# Fitting a helical minibinder to a bacterial YbhB/YbcL protein

A phenylalanine on a β-strand, surrounded by loops rich in proline, marks the binding site on our target, a bacterial Raf kinase inhibitor-like protein of the YbhB/YbcL family.

The target sequence: MAGLNLGDLTVSSPAFEHGGRIPDEHTCEGEDVSPPLEWSAVPEGTRELVIICHDPDAPLTDGFTHWVAYGIAPDSGGIEEGGGPHTEGSNDFGSTGYGGPAPPPGHGTHHYYFHLYAIDAELGAGPGLSRDEVLERIDEHIIEQARVVGTYSR

The starting binder, 70 residues long: RINFEEYSKEELEAAEFLIYERLMKQGEKELAEILDEVWERFEKTGSFDGIDDEEFVDHFEEFFEEYESQ

Structure prediction before any mutation:
């Protein structure tokens, strides 16, 4: 069963607890910088890490992708606020890199899934891959995945 | 020109959501707020008044070109 998480890989953020509100500085209401993330127990055999931040609550068929980051070193331990180095993919704002929550007022609480994928290959791609393009390329290479969820509402 | 009556309420809501998020990202917060007000009027009344303004029509057309066919 490809993609089943059976290991101890964990991801968290020092900026918000799982299920907690994302601080305004990581949203379009503030500085719109990527939040810091920390991870541990990266499985042996990992060649690259991939981060995808995705809002499945958006009223779009495939949700709304806020961040695609790949080319992350397996021994990095985390990524600082607004940090790198890594390769930035495309988001649904029509740009590359991170774009924070900006849901319209009164549309309820949205959940922003920061997925971390440990893969046994290197993508070797330049910037601009979409979420779907990355997922298609890494599907057969995922060793383990984990996630942390932030929330935001207006 | 786009014919708003050809689209379901769900399709128009998806377009409005994406346009709002993109306007906010671009720093066009005042225009995003106007879009939200016009959208609330549409939800209440069914009127496309304001949504068919020049400021928004190209955005809706771009959305449906980009995300059409599901």
């Amino acid at each position: 069963m490809a993609g089943l998480n059976l290991g101890d890989l964990t991801v968290s953020s020092p900026a918000f607890e799982h299920g907690g509100r994302i601080p305004d500085e990581h949203t379009c209401e503030g500085e719109d910088v990527s939040p810091p993330l920390e991870w541990s127990a990266v499985p042996e055999g990992t060649r690259e890490l991939v981060i995808i931040c995705h809002d499945p609550d958006a009223p779009l068929t495939d949700g709304f992708t806020h961040w695609v980051a790949y080319g992350i070193a397996p021994d990095s331990g985390g990524i600082e606020e607004g940090g790198g180095p890594h390769t930035e993919g495309s988001n649904d704002f029509g740009s590359t890199g991170y774009g924070g929550p900006a849901p319209p007022p009164g549309h309820g609480t949205h959940h922003y899934y920061f997925h971390l994928y440990a893969i046994d290959a290197e993508l070797g791609a330049g910037p601009g891959l979409s979420r779907d393009e990355v997922l298609e390329r890494i599907d057969e290479h995922i060793i383990e995945q984990a996630r942390v969820v932030g929330t935001y509402s207006r | 020109r786009i014919n708003f009556e050809e689209y379901s309420k769900e399709e128009l809501e998806a377009a409005e959501f994406l346009i709002y998020e993109r306007l906010m990202k671009q720093g066009e917060k005042e225009l995003a707020e106007i879009l939200d007000e016009v959208w609330e009027r549409f939800e209440k009344t069914g009127s496309f008044d304001g949504i068919d303004d020049e400021e928004f029509v190209d955005h809706f057309e771009e959305f449906f070109e980009e995300y059409e066919s599901q």

The complexes here are predicted structures, and every effect on binding is computed from them rather than measured.

That phenylalanine is target Phe64. The binder's first helix lies against it and reaches the target's Ala102–Pro105 loop, while helices 2 and 3 touch target Pro105 and Leu60, respectively. Each design makes two binder substitutions in the current lead, meaning the best design so far, and is compared with it.

## 1. E21F/R22H

With E21F/R22H, computed binding goes down sharply. In helix 1 of the starting binder, Glu21 and Arg22 both lean on target Phe93 and hydrogen-bond to the target backbone, at Ala102 and Asp92 respectively. Rigid rings may be unable to replace these flexible polar side chains, but the new complex is too uncertain to interpret.

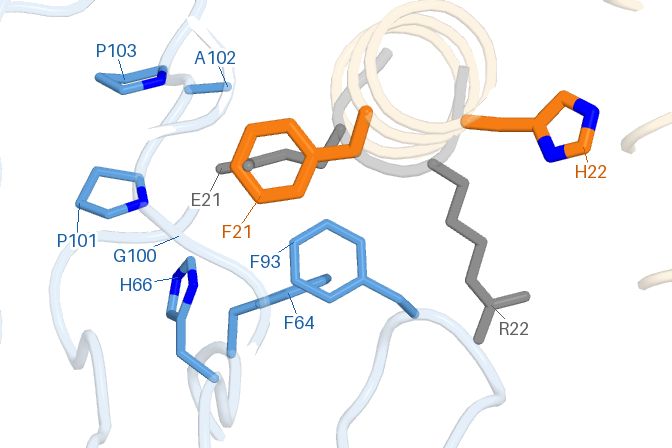
E21F/R22H near target Phe64, Phe93 and Ala102, with old side chains in gray, new ones in orange and target residues in blue. These views use one predicted model apiece and draw its polar contacts as dashes; the text counts only contacts that most of the models share.

## 2. L18V/D36H

L18V/D36H ranks better and becomes the current lead. Val18 keeps the leucine's contact with target Phe64. On helix 2, Asp36 touched only target Pro105, whereas His36 rests against both Pro104 and Pro105 and hydrogen-bonds to the Pro105 backbone. Binder Glu33 also gains a salt bridge to target Arg154. A flat ring suits a proline surface, so histidine plausibly helps, though neither substitution is tested alone.

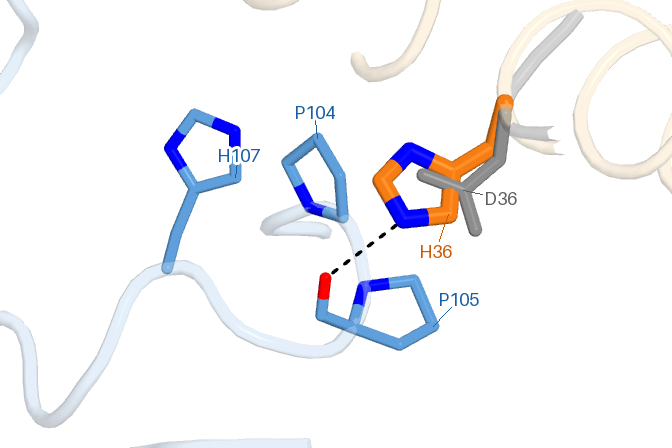
D36H beside target Pro104, Pro105 and His107.

## 3. F17R/Y67H

F17R/Y67H is predicted to bind far worse. The lead's Phe17 nestles among target Ala58, Pro59, Phe64, Pro103, Pro104, His107 and His110, while Tyr67 on helix 3 makes no lasting contact. No reliable binding arrangement emerges, probably because charged arginine suits this largely nonpolar pocket poorly.

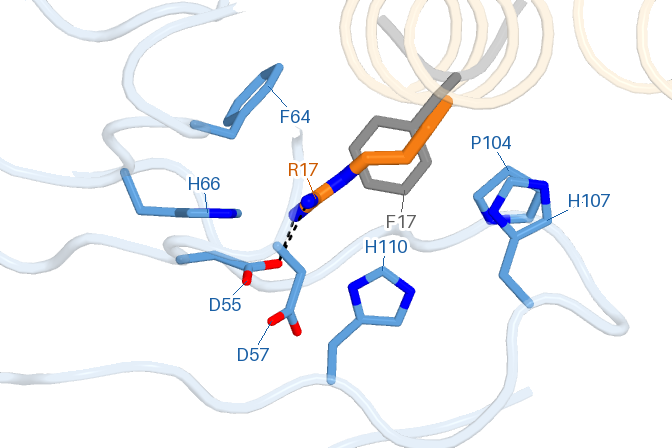
F17R among target Phe64, Pro104, His107 and His110.

## 4. V18A/E21A

Predicted binding is essentially unchanged by V18A/E21A, so the lead stays. Ala18 only grazes target Phe64. Ala21 still touches target Phe64 and Phe93 but gives up the hydrogen bond to Ala102. It also removes a negative charge near target Asp55, and that relief may offset the lost contacts.

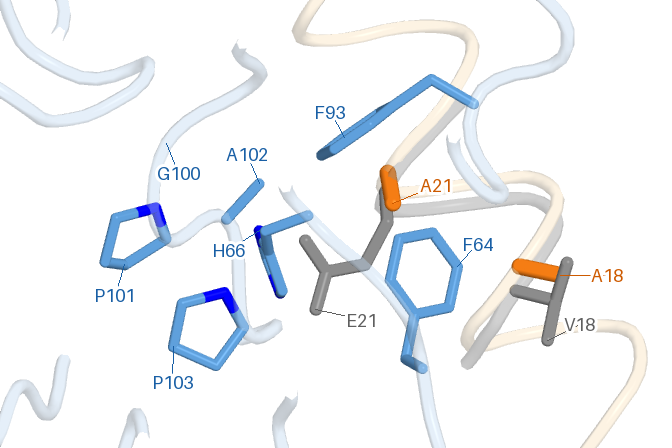
V18A/E21A with target Phe64, Phe93 and Ala102.

## 5. E21Y/V38A

E21Y/V38A ranks worse. Tyr21 keeps the bond to target Ala102, adds another to Tyr112 and reaches His66 and Pro103. However, binder Phe17 and Tyr20 both lose target Pro103, and Tyr20 also loses Ala102. The large ring may crowd its neighbors, or Ala38, away from the interface on helix 2, may weaken the binder's own packing.

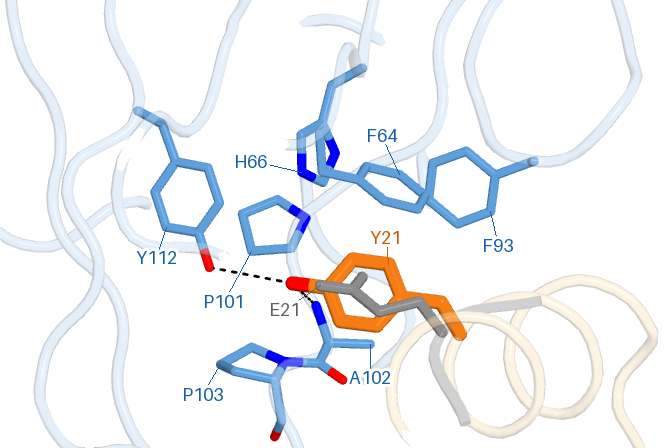
E21Y with target His66, Ala102, Pro103 and Tyr112.

## 6. E16K/Y20E

After E16K/Y20E, predicted binding is greatly reduced. The lead's Tyr20 lies along target Ala102–Pro105 and hydrogen-bonds to Arg154, but Glu20 retains only Pro104. Lys16, replacing a glutamate at the rim of the site, gains a hydrogen bond to target His107, while binder Lys25 loses its bond to Tyr98. Stripping an aromatic ring from the prolines looks like the main cost.

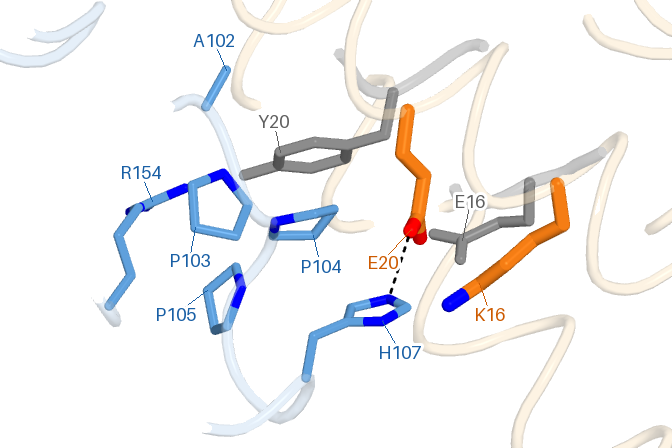
E16K/Y20E along target Ala102–Pro105, His107 and Arg154.

## 7. E21V/K25L

Computed binding goes down steeply with E21V/K25L. Both new side chains touch target Phe93 and Ala102, but neither can form polar bonds. Lys25's salt bridge to target Asp32 and hydrogen bond to the Tyr98 backbone disappear, as does Glu21's bond to Ala102. Since design 4 tolerates losing Glu21, the lysine is the likelier cause.

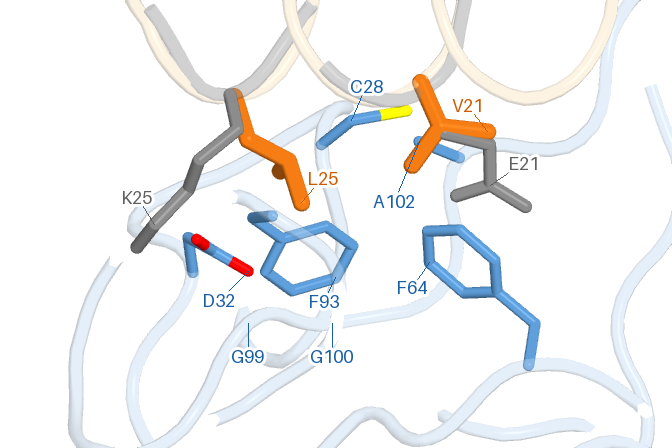
E21V/K25L near target Asp32, Phe64, Phe93 and Ala102.

## 8. E21I/Y67W

E21I/Y67W ranks about level with the lead and is not kept. Ile21 fits against target Phe64, Phe93 and Ala102, shedding both the glutamate's hydrogen bond and its repulsion from Asp55, which may be an even trade. Trp67, like the tyrosine before it, has no consistent contact with the target.

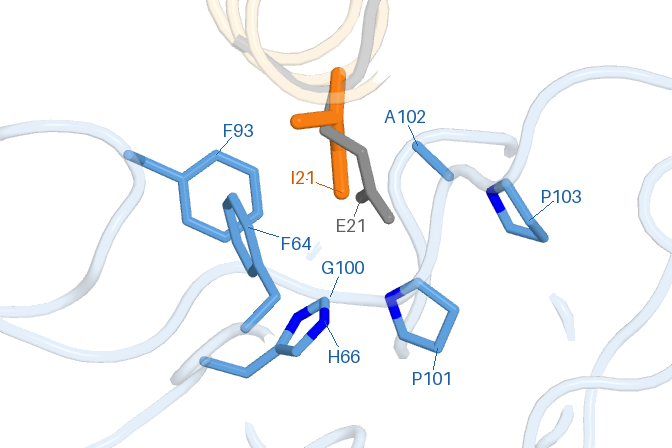
E21I beside target Phe64, Phe93 and Ala102.

## 9. E11I/E21I

E11I/E21I leaves predicted binding about the same, and the lead stands. Ile21 makes the same contacts as in design 8. Earlier in helix 1, Ile11 loses the contact Glu11 had with target Leu60, which suggests that this peripheral interaction contributes little.

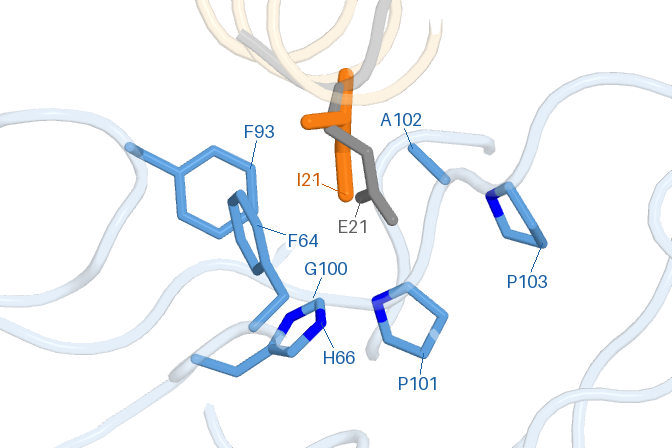
E21I with target Phe64, His66, Phe93 and Ala102.

## 10. V18M/Y20R

V18M/Y20R ranks far worse. The binder cannot be placed with confidence, so only the old contacts offer clues: Val18 against target Phe64, and Tyr20 across the proline loop. Arginine removes the aromatic ring and could bring positive charge close to target Arg154, although the longer Met18 may contribute too.

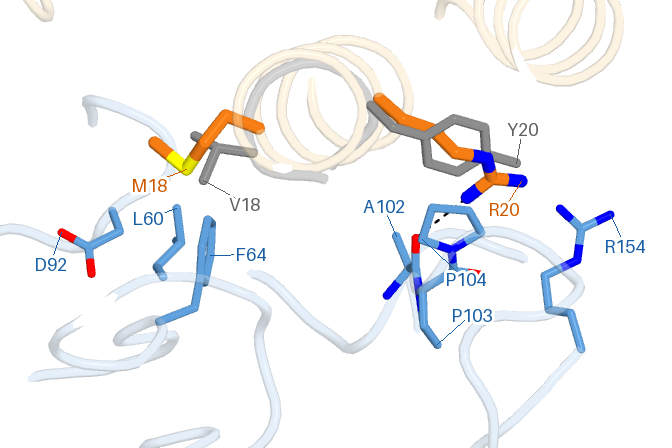
V18M/Y20R near target Phe64, Pro103, Pro104 and Arg154.

## 11. Y20Q/M24V

The Y20Q/M24V design is predicted to bind much worse. Val24 preserves methionine's contacts with target Cys28 and Ala102, but Gln20 holds only Pro104 and makes no bond to Arg154. Binder Glu33 and Lys25 also lose their links to target Arg154 and Tyr98. Neutral glutamine retreats just as glutamate does, pointing to the missing ring more than to charge.

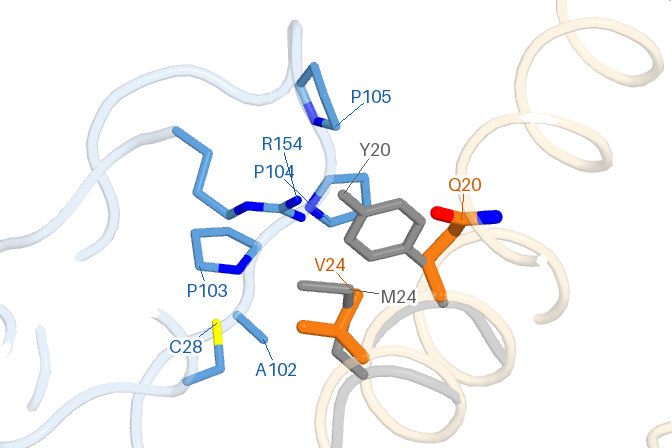
Y20Q/M24V with target Cys28, Ala102–Pro105 and Arg154.

## 12. V18K/E21Y

With V18K/E21Y, predicted binding is strongly reduced. In the lead, both positions press against target Phe64. Placing a charged lysine and a bulky tyrosine around that one ring may be too disruptive, but there is no dependable structure to confirm it.

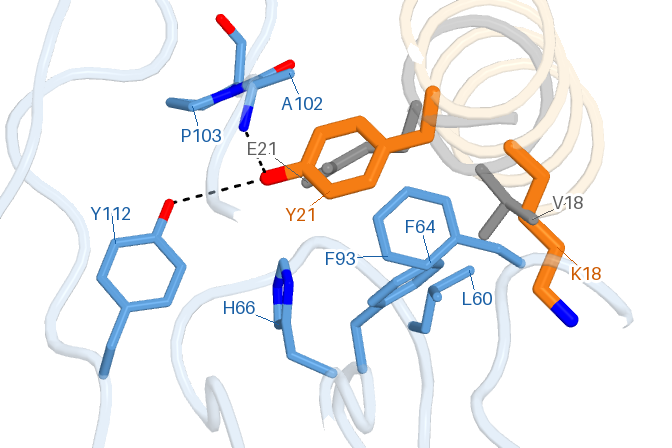
V18K/E21Y around target Leu60, Phe64 and Phe93.

## 13. F17M/M24S

F17M/M24S sends computed binding far down. Met17 reaches much of the phenylalanine's pocket but misses target Phe64 and Pro103. Small, polar Ser24 merely brushes target Cys28 and Ala102, where Met24 sat snugly. Both substitutions thin the nonpolar packing, and either could account for the drop.

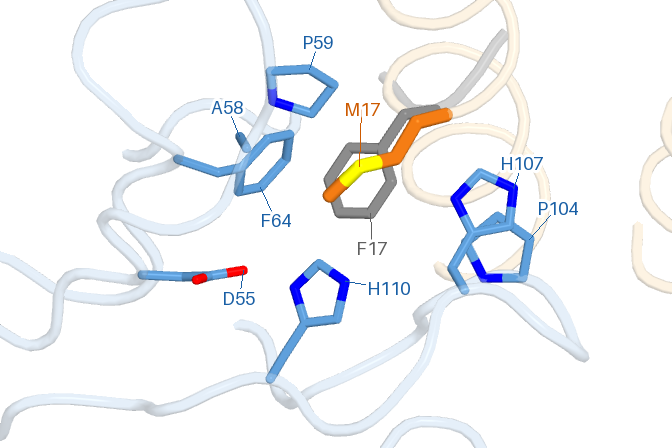
F17M among target Ala58, Pro59, Phe64 and His110.

## 14. E21P/E33D

E21P/E33D is predicted to bind worse. Pro21 still meets target Phe64, Phe93 and Ala102, but it lacks the glutamate's hydrogen bond, and proline tends to distort helices. On helix 2, the shorter Asp33 loses the salt bridge to target Arg154. Binder Met24 and Lys29 also let go of target Ala102 and Cys28, respectively, consistent with a local shift.

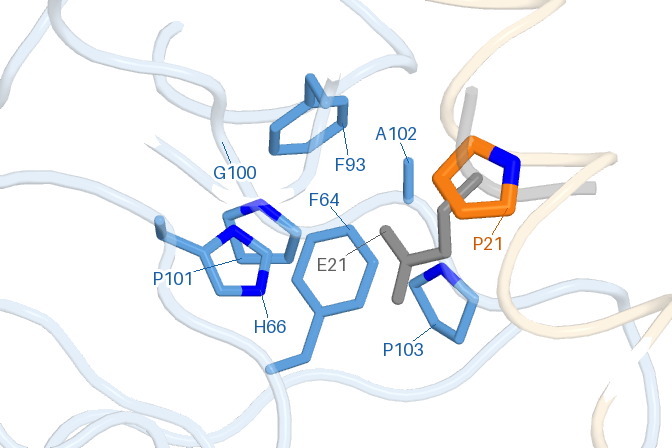
E21P beside target Phe64, Phe93 and Ala102.

## 15. E16M/R22W

Predicted binding is reduced by E16M/R22W. Arg22 lay against target Phe93 and hydrogen-bonded to the Asp92 backbone, whereas Trp22 only skims Phe93. Met16 loses the glutamate's faint contacts with target Pro104 and His107. Arginine's long stem and hydrogen-bonding tip seem the greater loss.

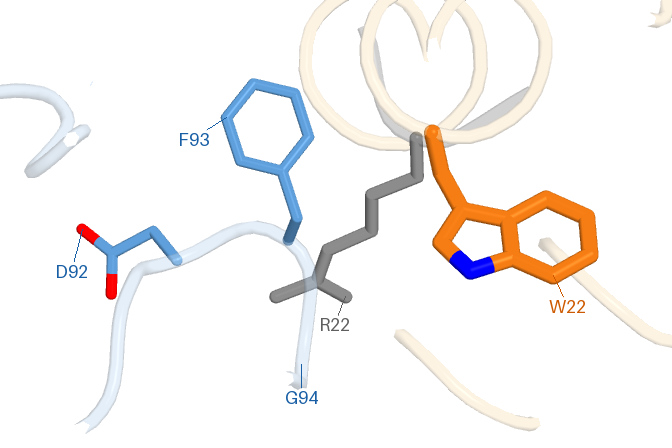
R22W next to target Asp92, Phe93 and Gly94.

## 16. A14K/E16K

A14K/E16K ranks worse than the lead. Ala14 touched only target Leu60, and Lys14 adds Pro59 and a hydrogen bond to Thr61. Lys16 hardly reaches target Pro104. Binder Phe17 and Tyr20 lose a little packing, but the same losses come without penalty in design 8, so the contacts do not explain this result.

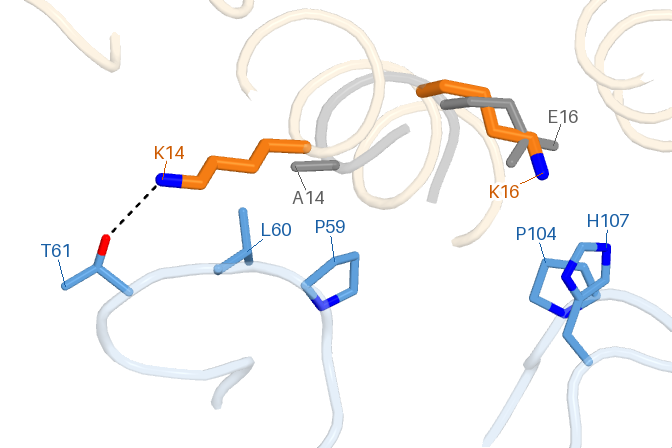
A14K/E16K near target Pro59, Leu60, Thr61 and Pro104.

## 17. E21Y/K25I

For E21Y/K25I, computed binding goes down markedly. The modelled placement is unreliable, but isoleucine cannot reproduce Lys25's polar bonds to target Asp32 and Tyr98. The design probably combines two liabilities suggested earlier: a ring at position 21 and the loss of that lysine.

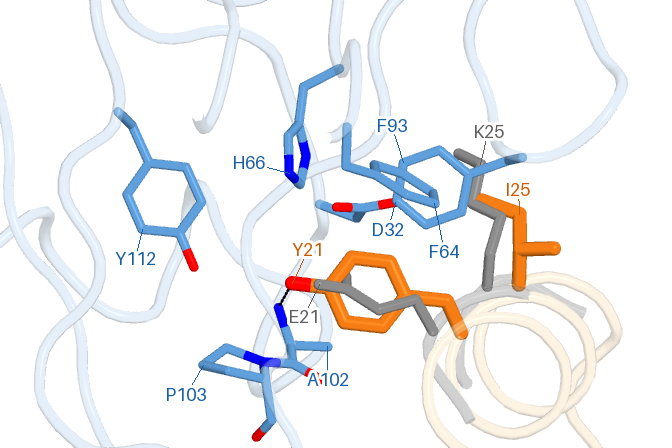
E21Y/K25I with target Asp32, Phe64, Phe93 and Tyr112.

## 18. E16Y/K29R

Predicted binding is improved by E16Y/K29R, which becomes the current lead. Tyr16 settles against target Pro104, which Glu16 scarcely reached. On helix 2, Arg29 trades the lysine's hydrogen bond to the target Cys28 backbone for a salt bridge with target Glu29. It also sits near the like-charged target Arg154, whose bridge to binder Glu33 is lost. The new ring contact, the new salt bridge or both apparently outweigh these costs.

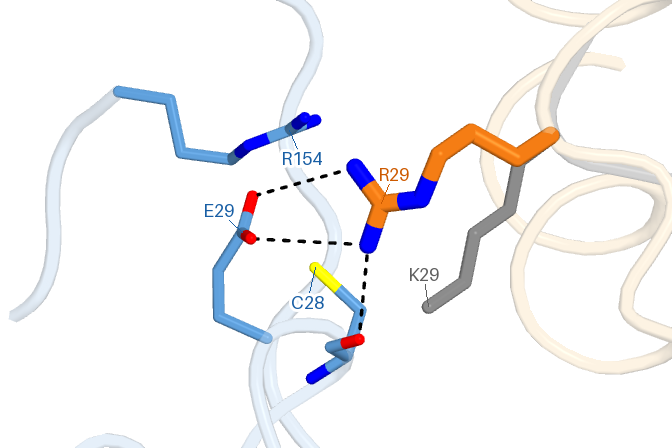
K29R with target Cys28, Glu29 and Arg154.

## What this target wants

The best design overall is design 18, carrying E16Y/L18V/K29R/D36H. Its interface is confidently modelled, and it is predicted to bind far better than the starting binder.

The final sequence: RINFEEYSKEELEAAYFVIYERLMKQGERELAEILHEVWERFEKTGSFDGIDDEEFVDHFEEFFEEYESQ

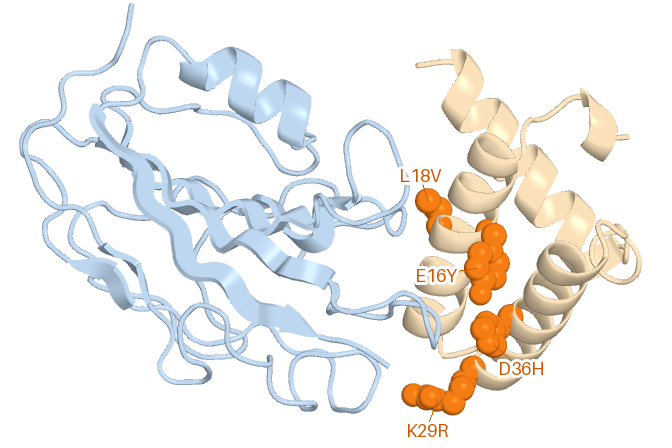
The whole final complex, with the target in pale blue, the binder in pale orange and the side chains that differ from the start as orange spheres.

The predictions favor an interface carried by binder helix 1. Phe17 fills the pocket beside target Phe64, Tyr20 covers the proline loop and bonds to target Arg154, and Lys25 pairs with target Asp32. Every design replacing one of these three ranks far worse. Long, hydrogen-bonding Arg22 and nonpolar Met24 also look worth keeping, though paired substitutions make each individual role an inference.

Around that core, the favored designs place rings at binder positions 16 and 36 against target Pro104 and Pro105, valine at 18 against target Phe64, and arginine at 29 beside target Glu29.

Binder position 21 accepts glutamate, alanine or isoleucine with similar predicted binding, while designs with an aromatic ring or proline there all rank lower. The predictions also argue against trading the rings at 17 and 20 for charged or flexible side chains, and against making positions 22 or 25 hydrophobic.